Interviewer: The target is a stress-response A/B barrel domain-containing protein from Actinomycetes.

Target sequence: MAIRHLVLRQYKDGVTPQQISELESRTRGLAEIPGILNVITGPNLGLVPRSDGFDNVTLIDLESPDTLRDFIAHPIHKETAALSSQLVERSIILDIALD

Starting nanobody, numbered sequentially along the chain: QVQLQESGGGLVQPGGSLRLSCAASGDISNIVLNGWYRQAPGHQRELVAVKLASGFELYTESVKGRFTISRDNARKMVYLQMNSLKPEDTAVYYCNAVKDLGVPGRDVFYHYWGQGTQVTVSS

Here is the predicted structure of the unmutated complex.
Amino acid sequence: MAIRHLVLRQYKDGVTPQQISELESRTRGLAEIPGILNVITGPNLGLVPRSDGFDNVTLIDLESPDTLRDFIAHPIHKETAALSSQLVERSIILDIALD
Amino acid sequence: QVQLQESGGGLVQPGGSLRLSCAASGDISNIVLNGWYRQAPGHQRELVAVKLASGFELYTESVKGRFTISRDNARKMVYLQMNSLKPEDTAVYYCNAVKDLGVPGRDVFYHYWGQGTQVTVSS
């Protein structure tokens, strides 16, 4: 059962566009991890004014729920998550089945 | 546990250089990121430089080309070489280390901080 792993992020005050661009670039690099089907990350466009202050939306499609554990343990993910911990004030994580 | 102690701060004239040192004690295994932050009075603590375990470095724009972060794991040392110092670099500088606690199925990080070292660049 493929899943979509959704991460909503609010950046800390003072985080710059360059720092955001670097985090987005590394987040896209997660697609190299085995079991990742797709990675999309970008600014919340705010087309509807009910965003609760979230600045970024990240979607990671995984082959299965079991793949999530391997993804979280992967060194590439760990480094990206560590950098995220320096730049992100808060996040919400949601998972939904695909199909 | 990890304990961090900064040294090398001081008073310097504009255009001068300083090298900050951060000595780590304790178990530095699973440190995934080392960093330097600074805080001027009345301002939030801001990121200056980070170095990932893989060697990737990121700097805030105002210090690019002037500051260099480096790491010597054998000596448990992290450094910040600061060249071409400006009055706006005046702040308390903190070293930081991020340890992955290894909780299965989750990202759980612990952030270690030094006590800070004052850098003052006279105008």
């Amino acid at each position: 059962m493929a899943i979509r792993h959704l991460v909503l992020r609010q950046y800390k005050d003072g985080v710059t566009p360059q720092q955001i661009s670097e985090l987005e670039s590394r987040t896209r690099g997660l697609a190299e991890i085995p079991g990742i089907l797709n990675v999309i990350t970008g600014p919340n466009l705010g087309l509807v004014p009910r965003s609760d202050g979230f600045d970024n939306v990240t979607l990671i499609d995984l082959e299965s729920p079991d793949t999530l554990r391997d993804f979280i343990a992967h060194p590439i993910h760990k480094e990206t998550a560590a950098l995220s911990s320096q730049l992100v004030e808060r996040s919400i994580i949601l998972d939904i089945a695909l199909d | 546990q990890v304990q961090l102690q900064e040294s090398g701060g001081g008073l310097v004239q504009p255009g001068g250089s300083l090298r900050l040192s951060c000595a780590a004690s304790g178990d530095i295994s699973n440190i995934v990121l080392n960093g330097w932050y600074r805080q001027a009075p009345g301002h939030q603590r801001e990121l200056v430089a980070v170095k990932l375990a893989s060697g990737f470095e990121l700097y805030t724009e105002s210090v690019k080309g002037r500051f260099t972060i480096s790491r010597d794991n054998a000596r448990k040392m992290v450094y910040l070489q600061m060249n071409s110092l400006k009055p706006e670099d005046t702040a308390v500088y903190y070293c930081n280390a991020v340890k992955d606690l290894g909780v299965p199925g989750r990202d759980v990080f612990y952030h270690y901080w030094g006590q800070g070292t004052q850098v003052t660049v006279s105008s």

Designer: All structures and binding changes here are computed rather than measured.

Interviewer: The first trial is S54Y, in the binder's CDR2. The serine hydrogen-bonds to target E79 through both backbone and side chain. Gain, loss, or no real change in binding?

Designer: A predicted loss. Tyrosine keeps the backbone bond and lies against target P75 and E79, but the side-chain bond disappears. The added packing apparently cannot replace a small, well-placed hydroxyl.

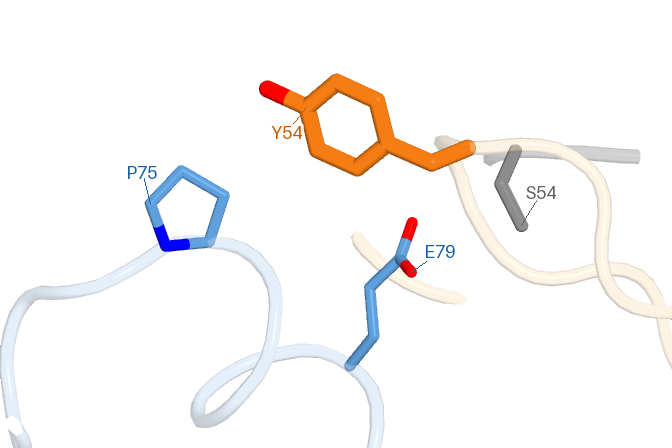
S54Y beside target P75 and E79, with the old side chain gray, the new one orange and target residues blue. In every panel, a dashed line is a polar contact in that particular model; the text goes by what most predictions agree on, which may be fewer bonds.

Interviewer: Also in CDR2, F56 rests against target E22 and R26. Would you estimate that F56W improves, impairs, or maintains binding?

Designer: It likely improves it. Tryptophan keeps those contacts and reaches target L83, so the larger ring probably buries more nonpolar surface. This becomes the reference, the best design so far, on which the next trial builds.

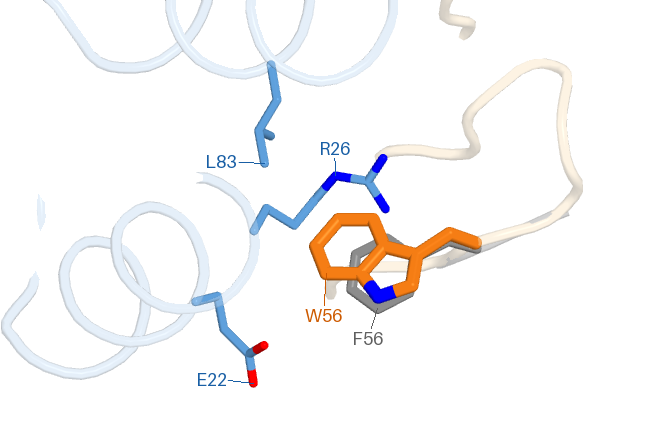
F56W with target E22, R26 and L83.

Interviewer: Binder A53 makes a backbone hydrogen bond to target E79. With A53D, is binding increased, decreased, or unchanged?

Designer: Decreased, in the prediction. The backbone bond survives, and binder H111 gains contact with target Q86, but aspartate adds no interaction of its own. A negative charge beside E79 is probably unfavorable.

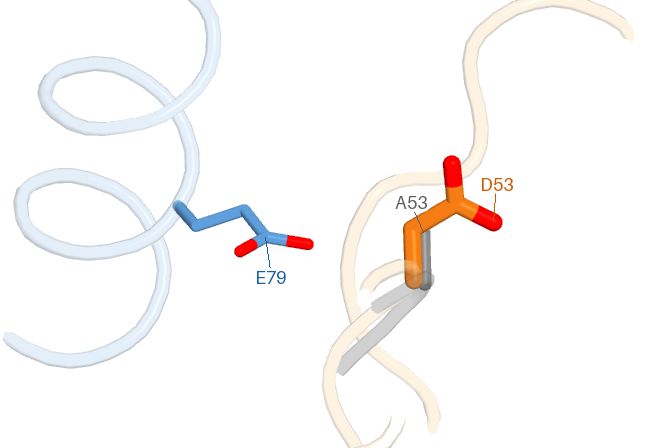
A53D with target E79.

Interviewer: Binder W56 covers target E22, R26 and L83. Would W56K make a stronger or weaker candidate?

Designer: Much weaker, the model suggests. Lysine forms a salt bridge with E22 but gives up the ring's packing, and binder L52 loses contact with target E79. This patch seems to reward a broad aromatic face over charge pairing.

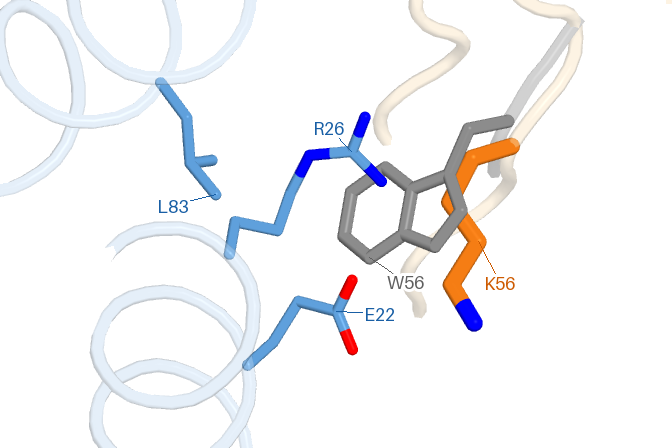
W56K with target E22, R26 and L83.

Interviewer: In CDR3, D100 packs and forms a salt bridge with target K78, while G105 grazes target I72. How does D100S/G105D fare against the reference?

Designer: It is predicted to fare worse. S100 hardly reaches K78, and D105 still only brushes I72. Binder R106 and D107 also lose their bonds to K78. Disrupting that network is a plausible cause, though the substitutions' effects cannot be separated.

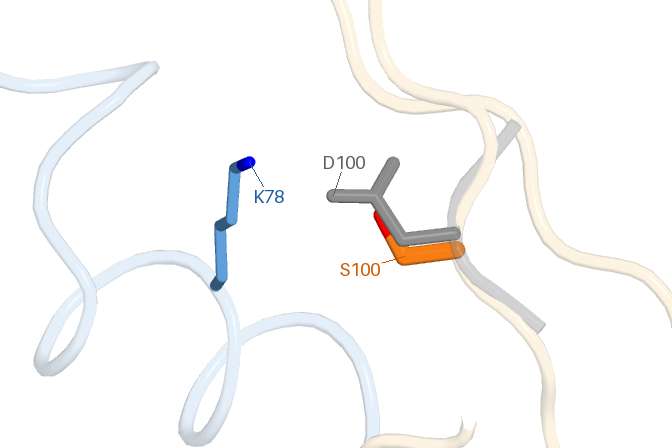
D100S with target K78.

Interviewer: Binder L58 touches target E22, and F109, in CDR3, sits on target A81 and A82. Say we introduce L58I/F109W. Gain, loss, or little change?

Designer: A large predicted loss. The model finds no reliable bound arrangement, so there are no new contacts to interpret, and neither substitution can be singled out.

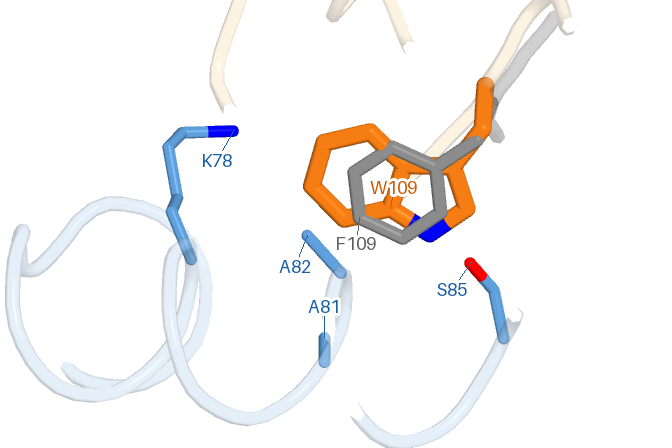
F109W with target K78, A81, A82 and S85.

Interviewer: Binder D100 and D107 both pair with target K78. D107 also hydrogen-bonds to target H77 and packs against it and A81. Does D100T/D107A improve, impair, or maintain binding?

Designer: It likely impairs it severely. Again the model cannot place the binder with confidence. Removing both negative partners of K78 could explain that, but their individual shares are unknown.

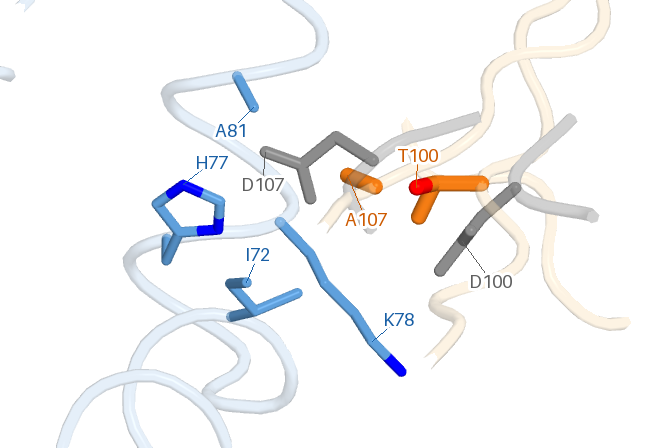
D100T/D107A with target I72, H77, K78 and A81.

Interviewer: Binder A53 has its backbone bond to target E79, and H111, in CDR3, packs and hydrogen-bonds with target S85. How would you classify binding with A53S/H111Y?

Designer: Increased, by prediction, and both substitutions enter the reference. S53 adds a side-chain hydrogen bond to E79. Y111 still lies on S85 without the hydrogen bond, and binder Y37 loses its packing on target Q86. The serine's bond may help, but neither substitution is tested alone.

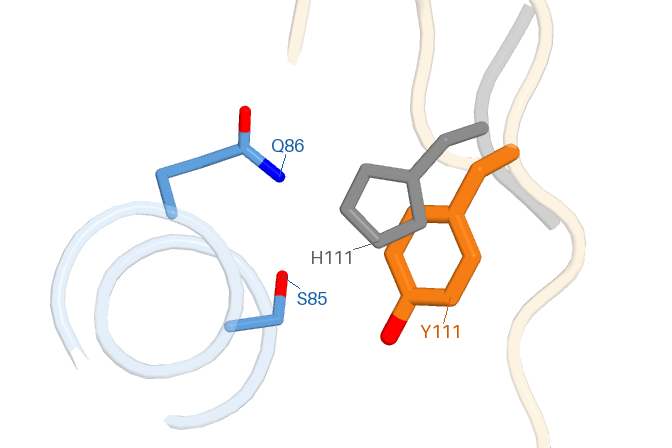
H111Y with target S85 and Q86.

Interviewer: V103, in the binder's CDR3, has no consistent target contact. Is V103T a stronger or weaker candidate?

Designer: Weaker, it seems from the model. Threonine makes no lasting contact either, yet binder W56 loses packing on target R26, and binder D107 on target H77. The effect may be indirect, as nothing at position 103 explains it.

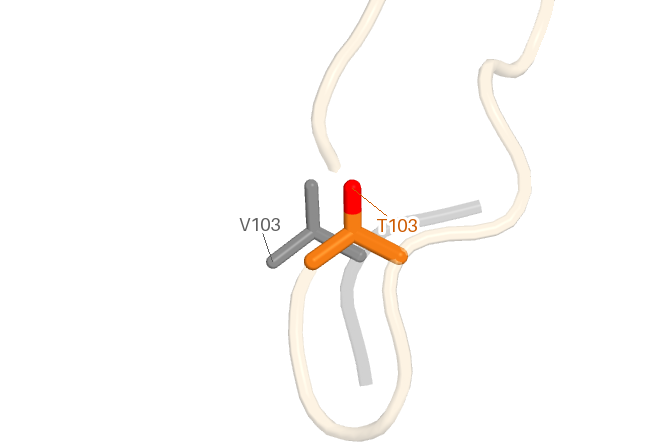
V103T, with no target residue close enough to be drawn.

Interviewer: Binder R106 hydrogen-bonds to target K78 through its backbone. How does R106Y compare with the reference?

Designer: It fares about equally in the prediction, so the reference keeps arginine. The bond persists, and binder Y59 gains a backbone bond to target Q18. A contact made by the main chain plausibly tolerates a different side chain.

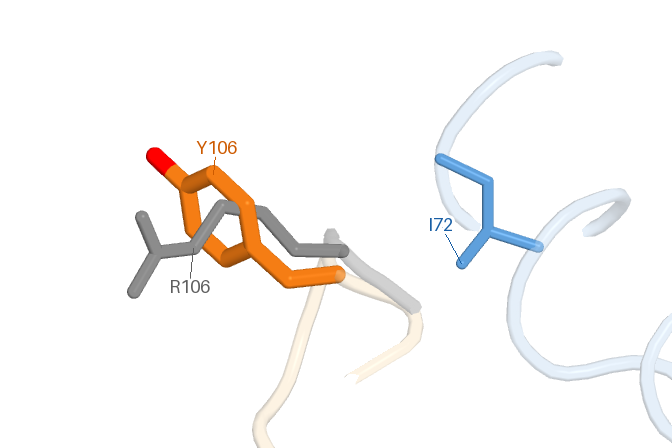
R106Y with target I72.

Interviewer: Back to binder S54, whose backbone and hydroxyl bond to target E79. Suppose we make S54D. Gain, loss, or no real change?

Designer: A large computed loss. Aspartate keeps the backbone bond and forms a salt bridge with target R26, but puts its charge close to E79. Binder S53 loses its backbone bond to E79, and binder N96 its bond to target Q86. As with tyrosine, the serine's hydroxyl is gone, and repulsion probably adds to the cost.

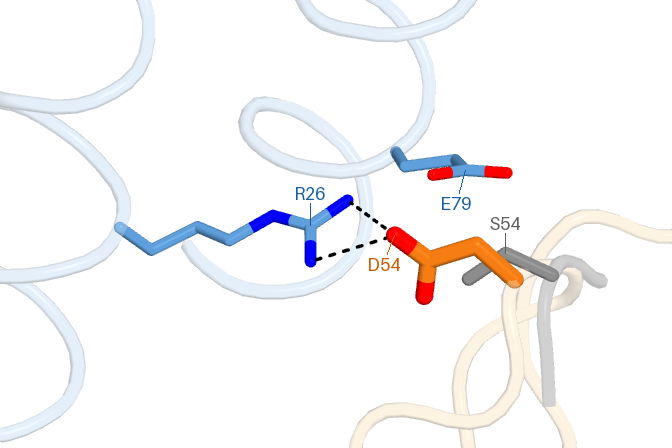
S54D with target R26 and E79.

Interviewer: In CDR1, L33 nestles against target A82, L83 and Q86. What is your estimate for L33M?

Designer: It likely impairs binding greatly. Methionine touches the same residues, and binder K64 gains a salt bridge to target E22, but the binder's W56 loses target R26 and its N96 loses target Q86. Leucine's branched shape may seat the interface better, though the contacts hardly explain so large a drop.

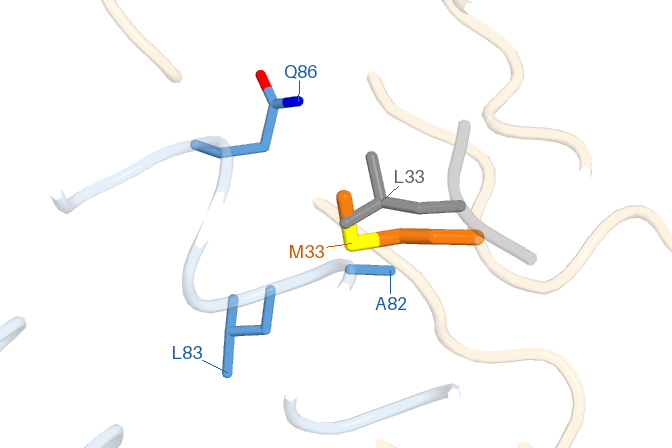
L33M with target A82, L83 and Q86.

Interviewer: Binder S53 bonds to target E79 through backbone and side chain. Does S53H leave binding increased, decreased, or unchanged?

Designer: Decreased, according to the model. Only the backbone bond remains, and binder W56 comes away from target R26. Like aspartate earlier, histidine offers E79 no side-chain bond, and the position seems to suit something small and neutral.

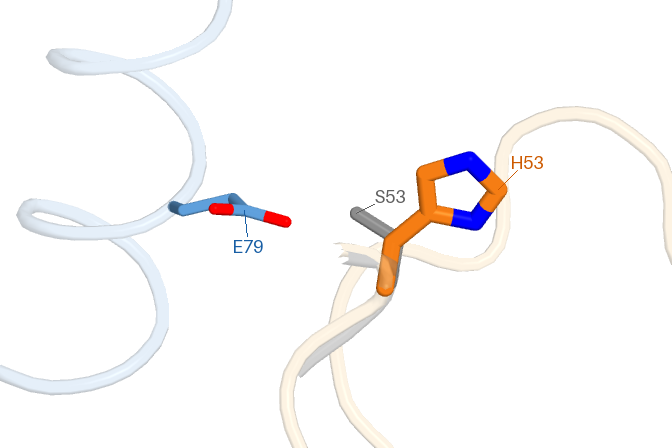
S53H with target E79.

Interviewer: Consider L33S, replacing the binder leucine that lies on target A82, L83 and Q86. Stronger or weaker?

Designer: Weaker, the prediction suggests. Serine hydrogen-bonds to target S85 and Q86, and binder Y37 and V50 gain contacts with Q86. But position 33 leaves A82 and L83, binder S53 loses its bonds to target E79, and binder L52 loses target R26. Without leucine's shape, the binder appears to shift at CDR2's expense.

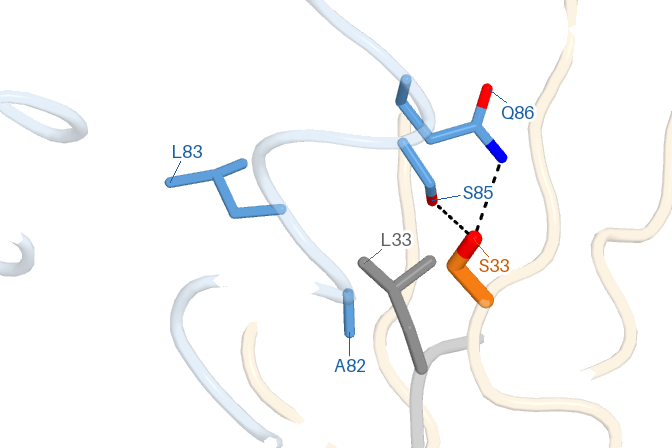
L33S with target A82, L83, S85 and Q86.

Interviewer: Binder D100 packs against target K78 and forms a salt bridge with it. How does D100E fare?

Designer: Far worse, as modelled. Glutamate keeps both interactions, but binder R106 loses its bond to K78, binder D107 its packing on target H77, and binder N96 its bond to target Q86. The longer side chain probably displaces the loop, so charge alone seems insufficient.

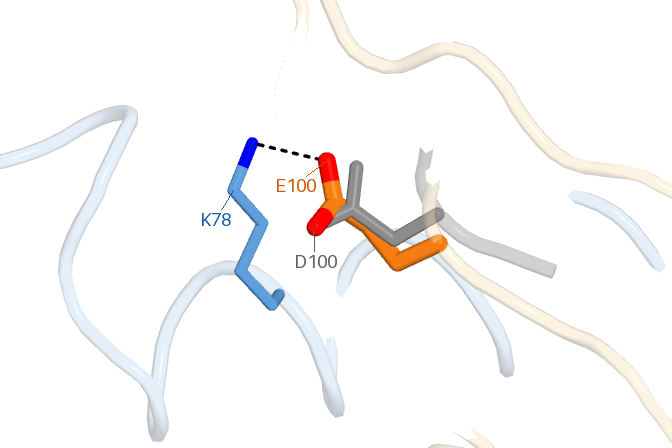
D100E with target K78.

Interviewer: In the binder's CDR2, L58 contacts target E22. Say we make L58M. Gain, loss, or no real change?

Designer: A predicted gain, and it becomes the reference. Methionine holds on to E22 and also packs against target Q19. Its longer, unbranched chain probably reaches farther along that helix.

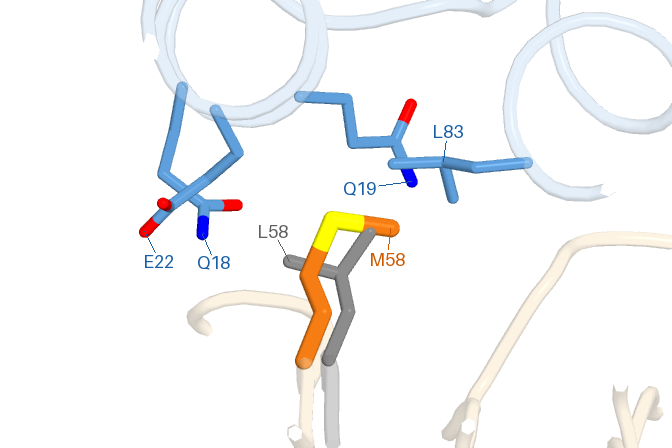
L58M with target Q18, Q19, E22 and L83.

Interviewer: In this reference, binder L33 packs on target A82 and Q86. Does L33S improve, impair, or maintain binding here?

Designer: It likely impairs it, this time heavily. Serine hydrogen-bonds to Q86 but gives up the packing. Binder Y37 and V50 again gain contacts with Q86, and binder Q44 reaches target D13, while S53 and L52 lose the same contacts as before. New contacts elsewhere apparently do not compensate for loosening CDR2.

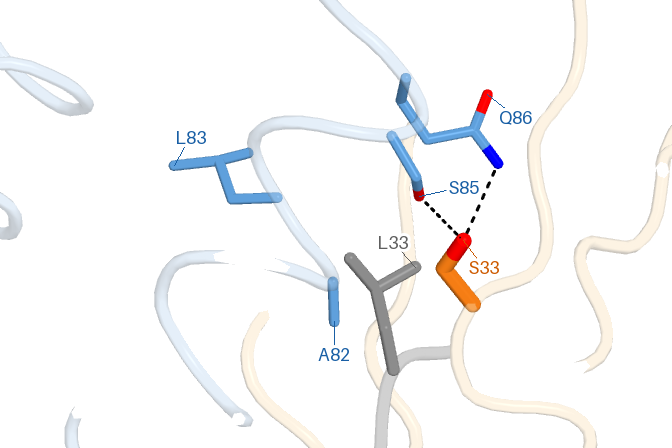
L33S with target A82, L83, S85 and Q86.

Interviewer: Which design comes out best overall?

Designer: The one carrying A53S/F56W/L58M/H111Y. It is predicted to bind far better than the start, with a confidently modelled interface.

Final sequence: QVQLQESGGGLVQPGGSLRLSCAASGDISNIVLNGWYRQAPGHQRELVAVKLSSGWEMYTESVKGRFTISRDNARKMVYLQMNSLKPEDTAVYYCNAVKDLGVPGRDVFYYYWGQGTQVTVSS

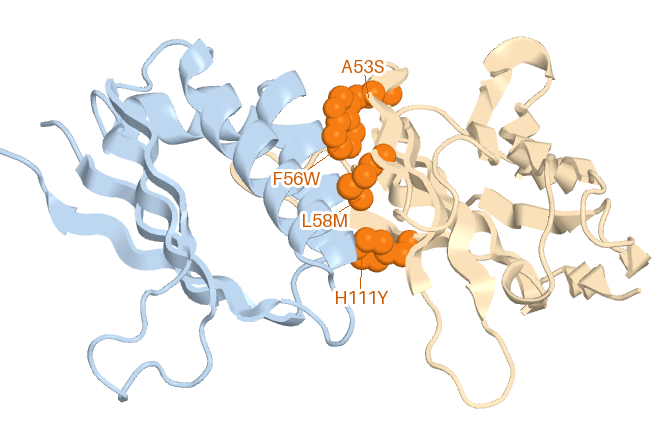
The final complex, with the target pale blue, the binder pale orange and side chains that differ from the start as orange spheres.

Interviewer: What does this target want from a binder?

Designer: The predictions favor a close fit to its helices. At binder positions 53 and 54, that means small neutral hydroxyls bonding to target E79. Position 56 favors a broad aromatic ring over target E22, R26 and L83, and position 58 a flexible nonpolar chain reaching target Q19.

Binder L33 is best kept as leucine against target A82 and Q86, with binder Y37 and N96 hydrogen-bonding to Q86. In CDR3, the favored design holds target K78 with the short acidic D100 and D107, and lays the aromatic F109 and Y111 on target A81, A82 and S85. Position 106 bonds through its backbone and accepts arginine or tyrosine.

The predictions argue against acidic or bulky residues at binder positions 53 and 54, lengthening D100, stripping away the partners of target K78, and trading well-fitted nonpolar packing for a new salt bridge or hydrogen bond.